# Tuning a minibinder against a DUF222 domain protein

The starting design is a helical minibinder of 87 residues, set against a DUF222 domain-containing protein from Mycolicibacterium mucogenicum. Helix 1 lies along the target from Trp115 to Phe139, helix 2 meets His131 and Val134, helix 3 covers Trp137, Phe138 and Lys141, and helix 4 rests on Pro143 and Trp145.

Target sequence: MGLTDPAAVEEAYAAYEAAQARLATLDYSGLPIAALLGLLSRRETLRCTAEAVDHQILTAAQTQATAKEIGAKDWPEVLHVRHRISREEARRRVRDTDNLGPRSAITGEPLGPVWELVAAAVAEGAINAEHIAVITWFFGKLPLWAADPI

Starting binder: DSKKYKKQFRELAQEMILKILLSKDFDFDKDFNPDDLSDDEKFEKILHRIFEPYQQIKENGQSLLDAESEEAFTKIFKRLLAYALNR

In silico complex, binder last:
Amino acid sequence: MGLTDPAAVEEAYAAYEAAQARLATLDYSGLPIAALLGLLSRRETLRCTAEAVDHQILTAAQTQATAKEIGAKDWPEVLHVRHRISREEARRRVRDTDNLGPRSAITGEPLGPVWELVAAAVAEGAINAEHIAVITWFFGKLPLWAADPI
Amino acid sequence: DSKKYKKQFRELAQEMILKILLSKDFDFDKDFNPDDLSDDEKFEKILHRIFEPYQQIKENGQSLLDAESEEAFTKIFKRLLAYALNR
């Protein structure tokens, strides 16, 4: 796989944070309504794609350590404490990461996500967390003989 | 074998659900939260919605699957429908 470059990661996040800060200072009041609605759509797409990045980061963390090794009983507790989100939201984020995050074989060989097509849609910004919840519910209704994960 | 067609069903089911979600006439509440349906009735409705686009593709001569996989998909769908009706 590609070699991790911490300097490249830092540079990318610094640039992203600077761009977001500039977006926050813009005066949107003078734009026509069609442009404003377009920007809201762009923001929604970005919000969806941000979830895909979260899945990659959390997967990498889970691969390096158990929650117990970092002082928590499980990964939802790690997120619950660290982000001050409800336990229910923490469980949702971990569940979505388990289904949509990249996987690796025990040998280190990369595998696709369990729900490869859904993960691709998230990465494209086409669907959001509410859509993922419906998909999760649907597959959860399937009996084990029909829905065995890969 | 059974693992092979279960994988194909899961992939096709993902594709069909995404087509529903991304359609121009999609309405989140109408399609996934109808007022007077039980959880099992909603599941059955979604199963039929998944099957309907698949059947349209077959009737138009555009098969997404080989013949073996189409037979397996049909068997899985019929078993899921029977399962939903008996829950």
């Amino acid at each position: 796989m590609g070699l991790t470059d911490p300097a490249a990661v830092e540079e990318a996040y610094a640039a992203y944070e600077a761009a977001q800060a500039r977006l926050a200072t813009l005066d949107y009041s003078g734009l026509p309504i069609a442009a404003l609605l377009g920007l809201l759509s762009r923001r929604e797409t970005l919000r969806c794609t941000a979830e895909a990045v979260d899945h990659q980061i959390l997967t990498a963390a889970q691969t390096q350590a158990t929650a117990k090794e970092i002082g928590a009983k499980d990964w939802p507790e790690v997120l619950h404490v660290r982000h001050r989100i409800s336990r229910e939201e923490a469980r949702r984020r971990v569940r979505d990461t388990d289904n949509l995050g990249p996987r690796s074989a025990i040998t280190g060989e990369p595998l696709g996500p369990v729900w490869e097509l859904v993960a691709a849609a998230v990465a494209e910004g086409a669907i959001n967390a509410e859509h993922i919840a419906v998909i999760t519910w649907f597959f959860g209704k399937l009996p084990l003989w029909a829905a065995d994960p890969i | 074998d059974s693992k092979k067609y279960k994988k194909q069903f899961r992939e096709l089911a993902q594709e069909m659900i995404l087509k529903i979600l991304l359609s121009k006439d999609f309405d989140f509440d109408k399609d996934f939260n109808p007022d007077d349906l039980s959880d099992d009735e909603k599941f059955e409705k979604i199963l039929h919605r998944i099957f309907e686009p698949y059947q349209q593709i077959k009737e138009n001569g555009q098969s997404l699957l080989d013949a073996e996989s189409e037979e397996a998909f049909t068997k899985i769908f019929k078993r899921l429908l029977a399962y939903a009706l008996n829950r």

Every structure and binding effect here is computed, not measured. Residues numbered above 100 belong to the target, the rest to the binder. Each step modifies the incumbent, meaning the best design so far.

## The aromatic patch and the Trp145 edge

Step 1 makes Ala13→Phe and Ala72→Leu. Ala13 touches Phe139, while Ala72 has no steady partner. Binding is predicted to be stronger, and this becomes the incumbent. Phe13 reaches Phe138, Phe139 and Leu142, whereas Leu72 only grazes Ile150. The ring plausibly fills a hydrophobic gap, though neither substitution is tested alone.

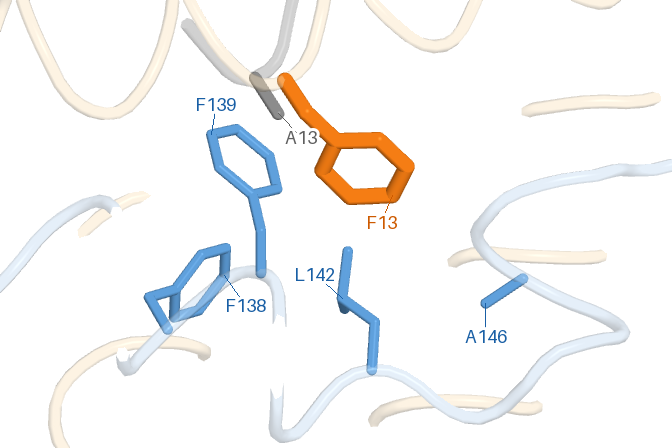
Ala13→Phe beside Phe138, Phe139, Leu142 and Ala146, with the old side chain gray, the new one orange and target residues blue. Each close-up shows one of several predicted models, with close polar atoms joined by dashes; the text goes by what most predictions agree on, which may be fewer bonds.

Step 2 pairs Arg79→Ile with Leu80→Ile. Both original residues touch Trp145, and Leu80 also meets Leu142, Pro143 and Ala146. The variant is expected to bind far more loosely than the incumbent. Ile79 still touches Trp145, but Ile80 keeps only Leu142. Branching near the backbone may fit this edge poorly.

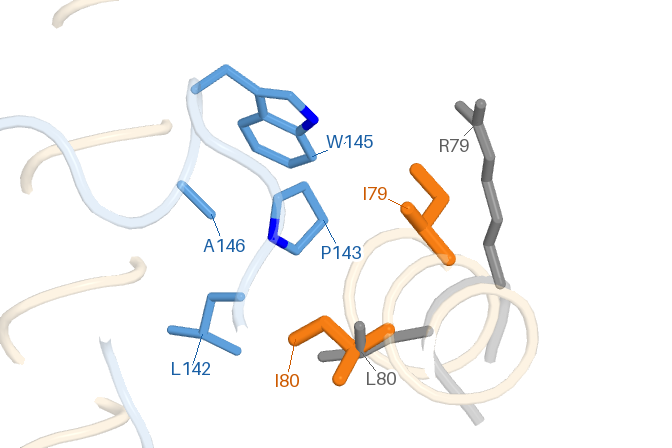
Arg79→Ile and Leu80→Ile near Leu142, Pro143, Trp145 and Ala146.

Step 3 combines Glu11→Asp, Leu21→His and Ile46→Phe. Glu11 sits near the like-charged Glu116, Leu21 contacts His131 and Ile135, and Ile46 contacts Trp137 and Phe138. Predicted recognition of the target is much poorer. No reliable pose emerges, so polarity at 21 and crowding at 46 are only suspects.

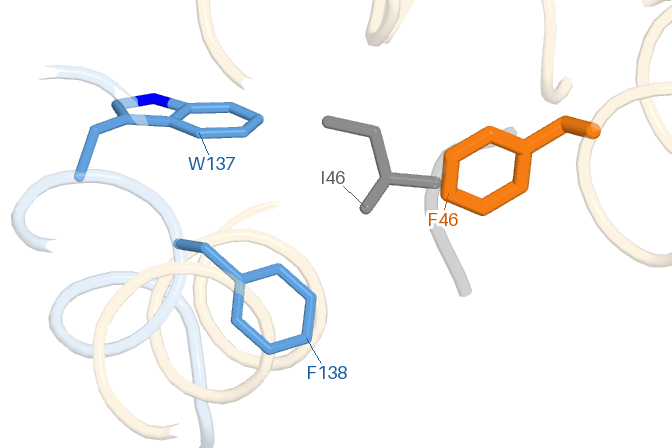
Ile46→Phe by Trp137 and Phe138, with the variant overlaid on the earlier pose.

Step 4 is Leu47→Thr, at a residue resting on Phe138. Binding is predicted to be weaker. Thr47 hardly reaches the ring, suggesting that a short, polar side chain covers it inadequately.

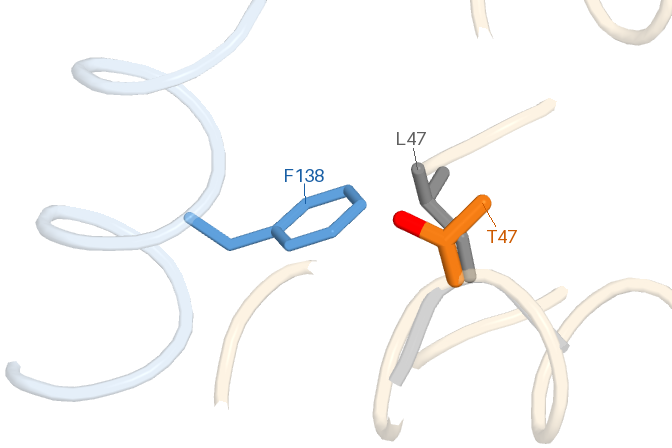
Leu47→Thr next to Phe138.

Step 5 makes Arg79→Leu alone, where arginine lies against Trp145. The modelled binder is far looser than the incumbent and has no dependable pose. Both aliphatic replacements have now fared badly, so arginine's reach or charge probably matters; either could suit a tryptophan ring.

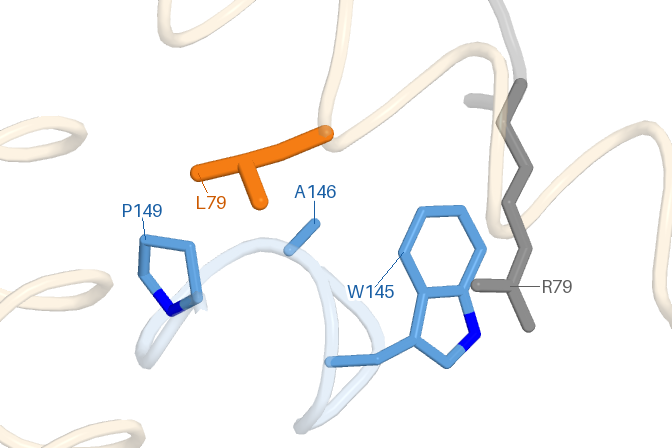
Arg79→Leu near Trp145, Ala146 and Pro149, with the variant overlaid on the earlier pose.

## The rim and the area around Phe138

Step 6 brings Lys6→Asp and Leu18→Phe. Lys6 forms a salt bridge with Asp148, and Leu18 contacts Leu117 and Ile127. Computed recognition is much poorer, with no trustworthy placement. Repulsion from Asp148 or an oversized ring at 18 could be responsible.

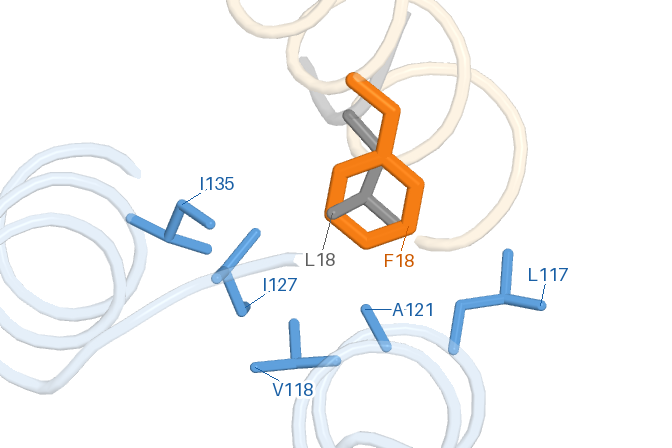
Leu18→Phe among Leu117, Val118, Ala121, Ile127 and Ile135.

Step 7 is Leu72→Phe, at the residue that grazes Ile150. Predicted binding is weaker. Phe72 picks up Pro149, but the binder's Ile76 loses Ala146. The ring may disturb neighbouring packing, so a new contact need not be a net gain.

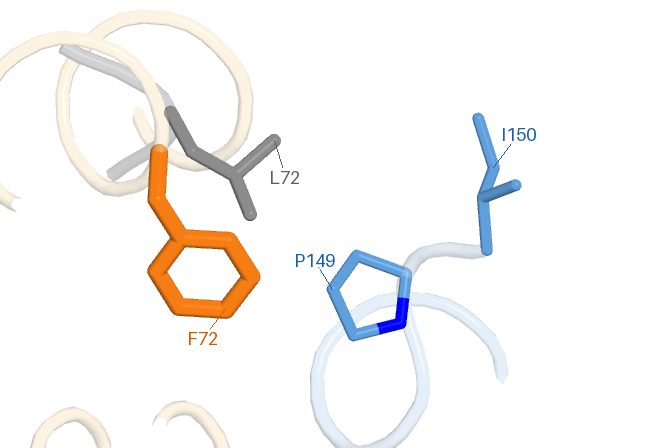
Leu72→Phe beside Pro149 and Ile150.

Step 8 makes Ile50→Met, at another residue on Phe138. The variant is expected to bind more tightly and becomes the incumbent. Met50 keeps the same partner, while Arg10 gains Phe139 and Gln14 loses a hydrogen bond to Glu116's backbone. Flexible methionine may fit the ring better, though the contacts don't settle it.

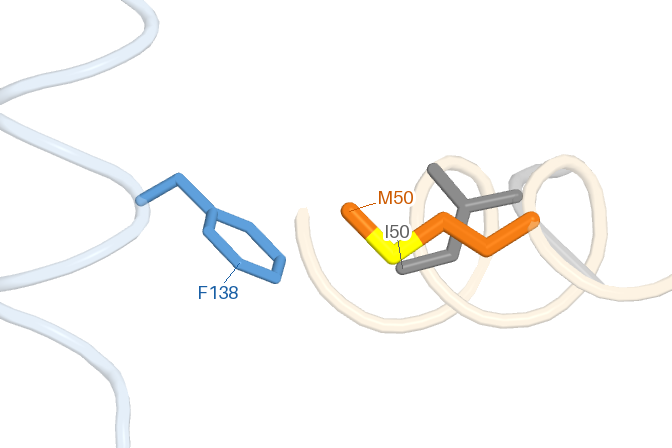
Ile50→Met against Phe138.

Step 9 combines Tyr5→Leu, Lys19→Arg and Phe28→Leu. Tyr5 touches Ile150, Lys19 has no regular partner, and Phe28 contacts Glu130, His131 and Val134. Predicted recognition improves, and all three substitutions are carried forward. Leu5 retains Ile150, Arg19 stays off the target, and Leu28 keeps only Glu130. Meanwhile Leu21 gains Val134, Leu22 gains Ala126, and Lys7 pairs with Glu116. Helix 1 may settle more closely, but no single substitution can be credited.

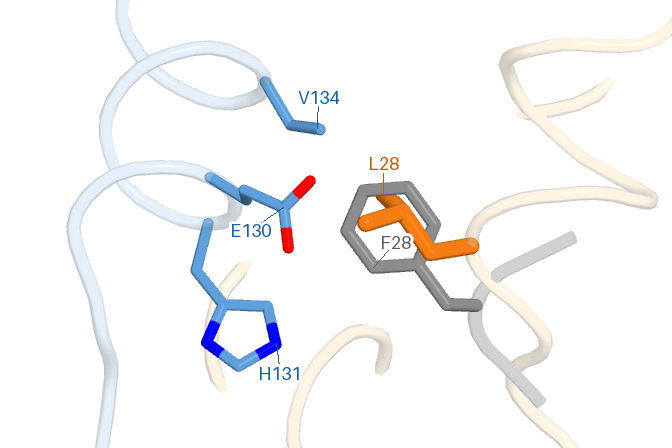
Phe28→Leu near Glu130, His131 and Val134.

Step 10 makes Ser2→Gly, Phe9→Val and Phe43→Gln. Ser2 touches Ile150, Phe9 touches Pro149, and Phe43 spans Trp137, Phe138, Lys141 and Leu142. Binding is predicted to be far weaker. Gly2 and Val9 disengage, while Gln43 keeps Trp137 and hydrogen-bonds to Lys141. That bond seems poor compensation for the hydrophobic cover lost across these positions.

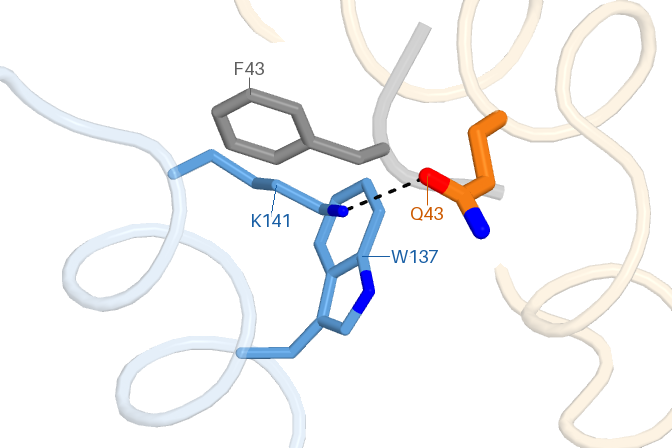
Phe43→Gln by Trp137 and Lys141, with the old binder overlaid on the new pose.

Step 11 pairs Lys6→Gln with Leu80→Ile. Lys6 now only brushes Asp148, and Leu80 covers Leu142, Pro143, Trp145 and Ala146. The variant is modelled as looser than the incumbent. Gln6 hydrogen-bonds to Asp148 and touches Pro149, while Ile80 loses Leu142. Both Ile80 variants cover less of this edge, hinting that leucine's shape suits it better.

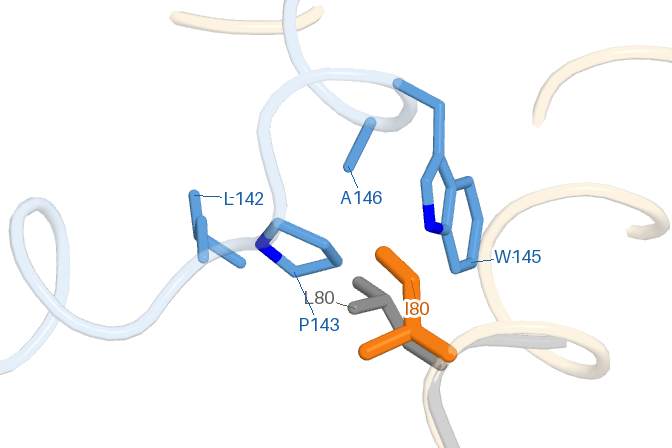
Leu80→Ile near Leu142, Pro143, Trp145 and Ala146.

## The middle of helix 1 and its partners

Step 12 makes Arg10→Trp and Met50→Gln. Arg10 hydrogen-bonds to Val114's backbone and lies against Trp115 and Phe139; Met50 rests on Phe138. Predicted recognition is much poorer, and the binder cannot be placed reliably. Tryptophan may be too bulky, or glutamine too polar for Phe138.

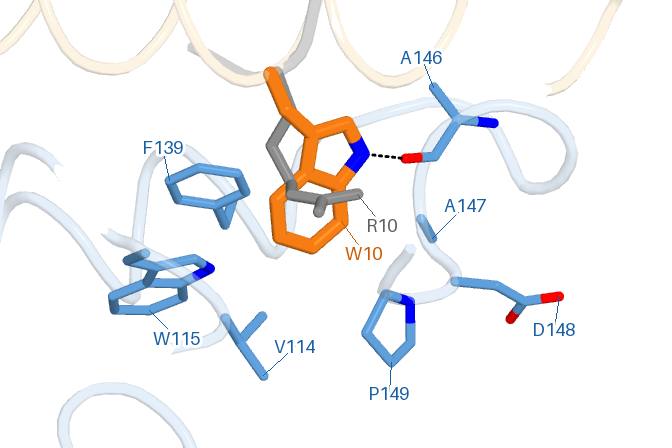
Arg10→Trp near Val114, Trp115, Phe139 and the Ala146 to Pro149 stretch.

Step 13 combines Leu5→His, Phe13→Thr and Leu18→Arg. Leu5 touches Ile150, Phe13 covers Phe138, Phe139 and Leu142, and Leu18 nests among Leu117, Val118, Ala121 and Ile127. Computed binding is far weaker. His5 keeps Ile150, but Thr13 loses Leu142 and Arg18 merely skims Ala121. Polar groups probably suit these greasy sites badly.

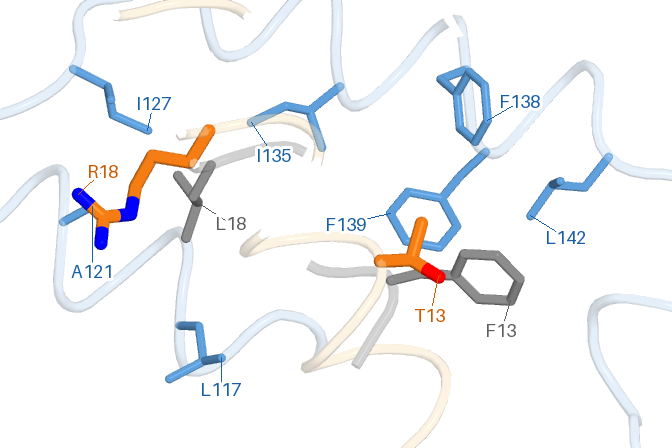
Phe13→Thr and Leu18→Arg with Leu117, Ala121, Ile127, Ile135, Phe138, Phe139 and Leu142.

Step 14 pairs Gln14→Phe with Met50→Gln. Gln14 contacts Trp115, Leu117, Val118 and Phe139, hydrogen-bonding to the backbone of Leu117 and Val118; Met50 sits on Phe138. The variant is expected to be far looser and yields no credible pose. Phenylalanine's side chain cannot make those bonds, but Gln50, shared with step 12, could explain both results.

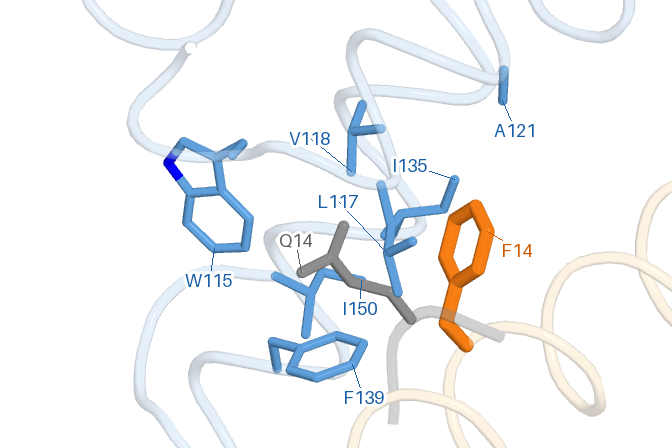
Gln14→Phe near Trp115, Leu117, Val118, Ala121, Ile135, Phe139 and Ile150.

Step 15 is Glu11→Gln, at a residue touching Leu117 and close to the negative Glu116. Predicted recognition is about equal to the incumbent's, so the incumbent stays. Gln11 makes only faint contact with either, and Lys7's salt bridge to Glu116 disappears. That loss may cancel any relief from repulsion.

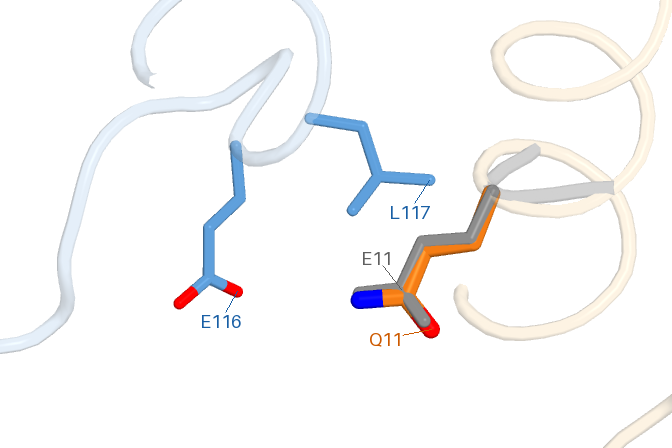
Glu11→Gln beside Glu116 and Leu117.

Step 16 makes Arg10→Asp, Leu18→Ile and Leu28→Tyr. Arg10 engages Val114, Trp115 and Phe139, Leu18 sits among Leu117, Val118, Ala121 and Ile127, and Leu28 touches Glu130. Binding is predicted to be about the same, and nothing is kept. Asp10 retains only Phe139 and Ile18 only Leu117 and Val118, while Tyr28 adds His131 and Val134. Gains and losses may balance.

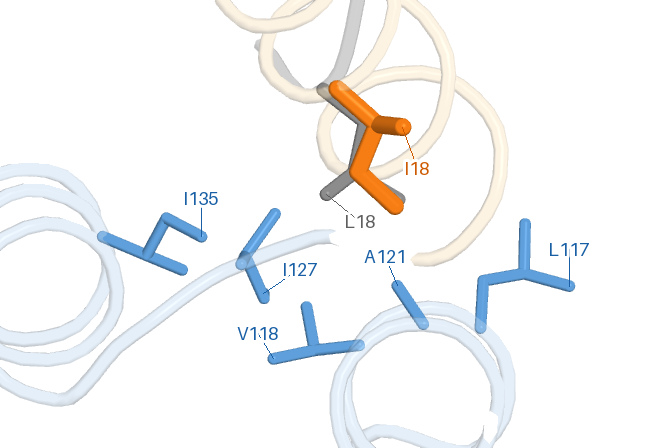
Leu18→Ile among Leu117, Val118, Ala121, Ile127 and Ile135.

Step 17 pairs Arg10→Asp with Asp39→Gln. Arg10 has those same partners, while Asp39 hydrogen-bonds to Trp137 and forms a salt bridge with Lys141. The modelled binder is roughly on par with the incumbent, which remains. Asp10 brushes Phe139 and Ala147, and Gln39 keeps the Trp137 bond but loses Lys141. Neither Arg10's contacts nor this salt bridge appears essential.

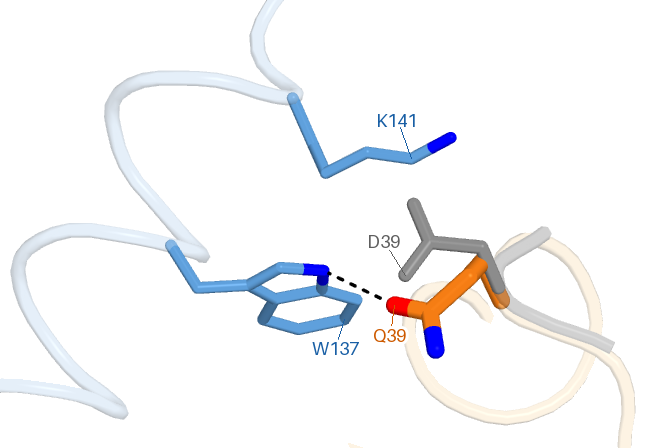
Asp39→Gln by Trp137 and Lys141.

Step 18 combines Phe9→Tyr, Glu11→Tyr and Phe13→Leu. Phe9 touches Pro149, Glu11 touches Leu117, and Phe13 spans Phe138, Phe139 and Leu142. Predicted recognition is much poorer. Tyr9 adds a hydrogen bond to Ala146's backbone and Tyr11 keeps Leu117, but Leu13 holds only Phe139. Reduced cover at 13 is a plausible cause, although the tyrosines may contribute.

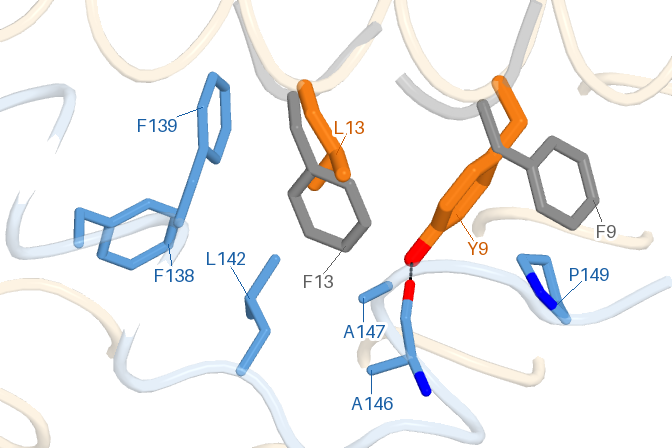
Phe9→Tyr and Phe13→Leu near Phe138, Phe139, Leu142, Ala146, Ala147 and Pro149.

## The interface as a whole

The best design comes from step 9 and carries Tyr5→Leu, Ala13→Phe, Lys19→Arg, Phe28→Leu, Ile50→Met and Ala72→Leu. It is predicted to bind far better than the start, with a confidently modelled interface.

Final binder: DSKKLKKQFRELFQEMILRILLSKDFDLDKDFNPDDLSDDEKFEKILHRMFEPYQQIKENGQSLLDAESEELFTKIFKRLLAYALNR

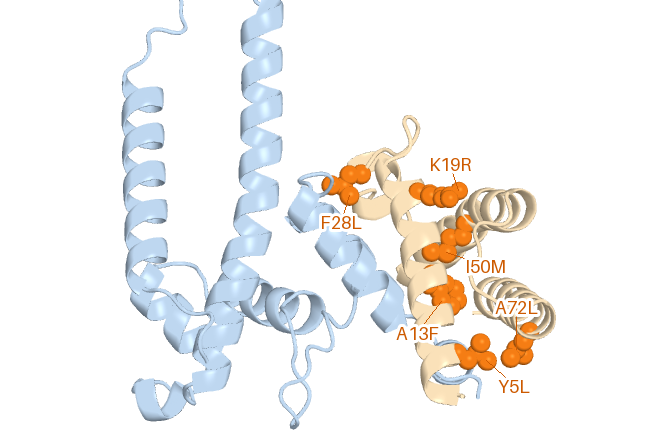
The final complex, with the target pale blue, the binder pale orange and side chains that differ from the start as orange spheres.

The predictions favor close hydrophobic cover of the target's Phe138, Phe139 and Leu142, using phenylalanine at binder positions 13 and 43, leucine at 47 and methionine at 50. On one flank they favor Gln14 bonding to the target's backbone, with aliphatic residues at 18 and 21. On the other they favor Arg79 and Leu80 against Trp145. Positions 47, 50, 72 and 79 have direct support from single substitutions; most other preferences are inferred from combinations.

There is some latitude at 10, 11, 28 and 39, where certain replacements leave predicted binding about level. The predictions argue against polar residues at the hydrophobic sites, leucine or isoleucine in place of Arg79, phenylalanine at 72, and trading broad packing for a new hydrogen bond.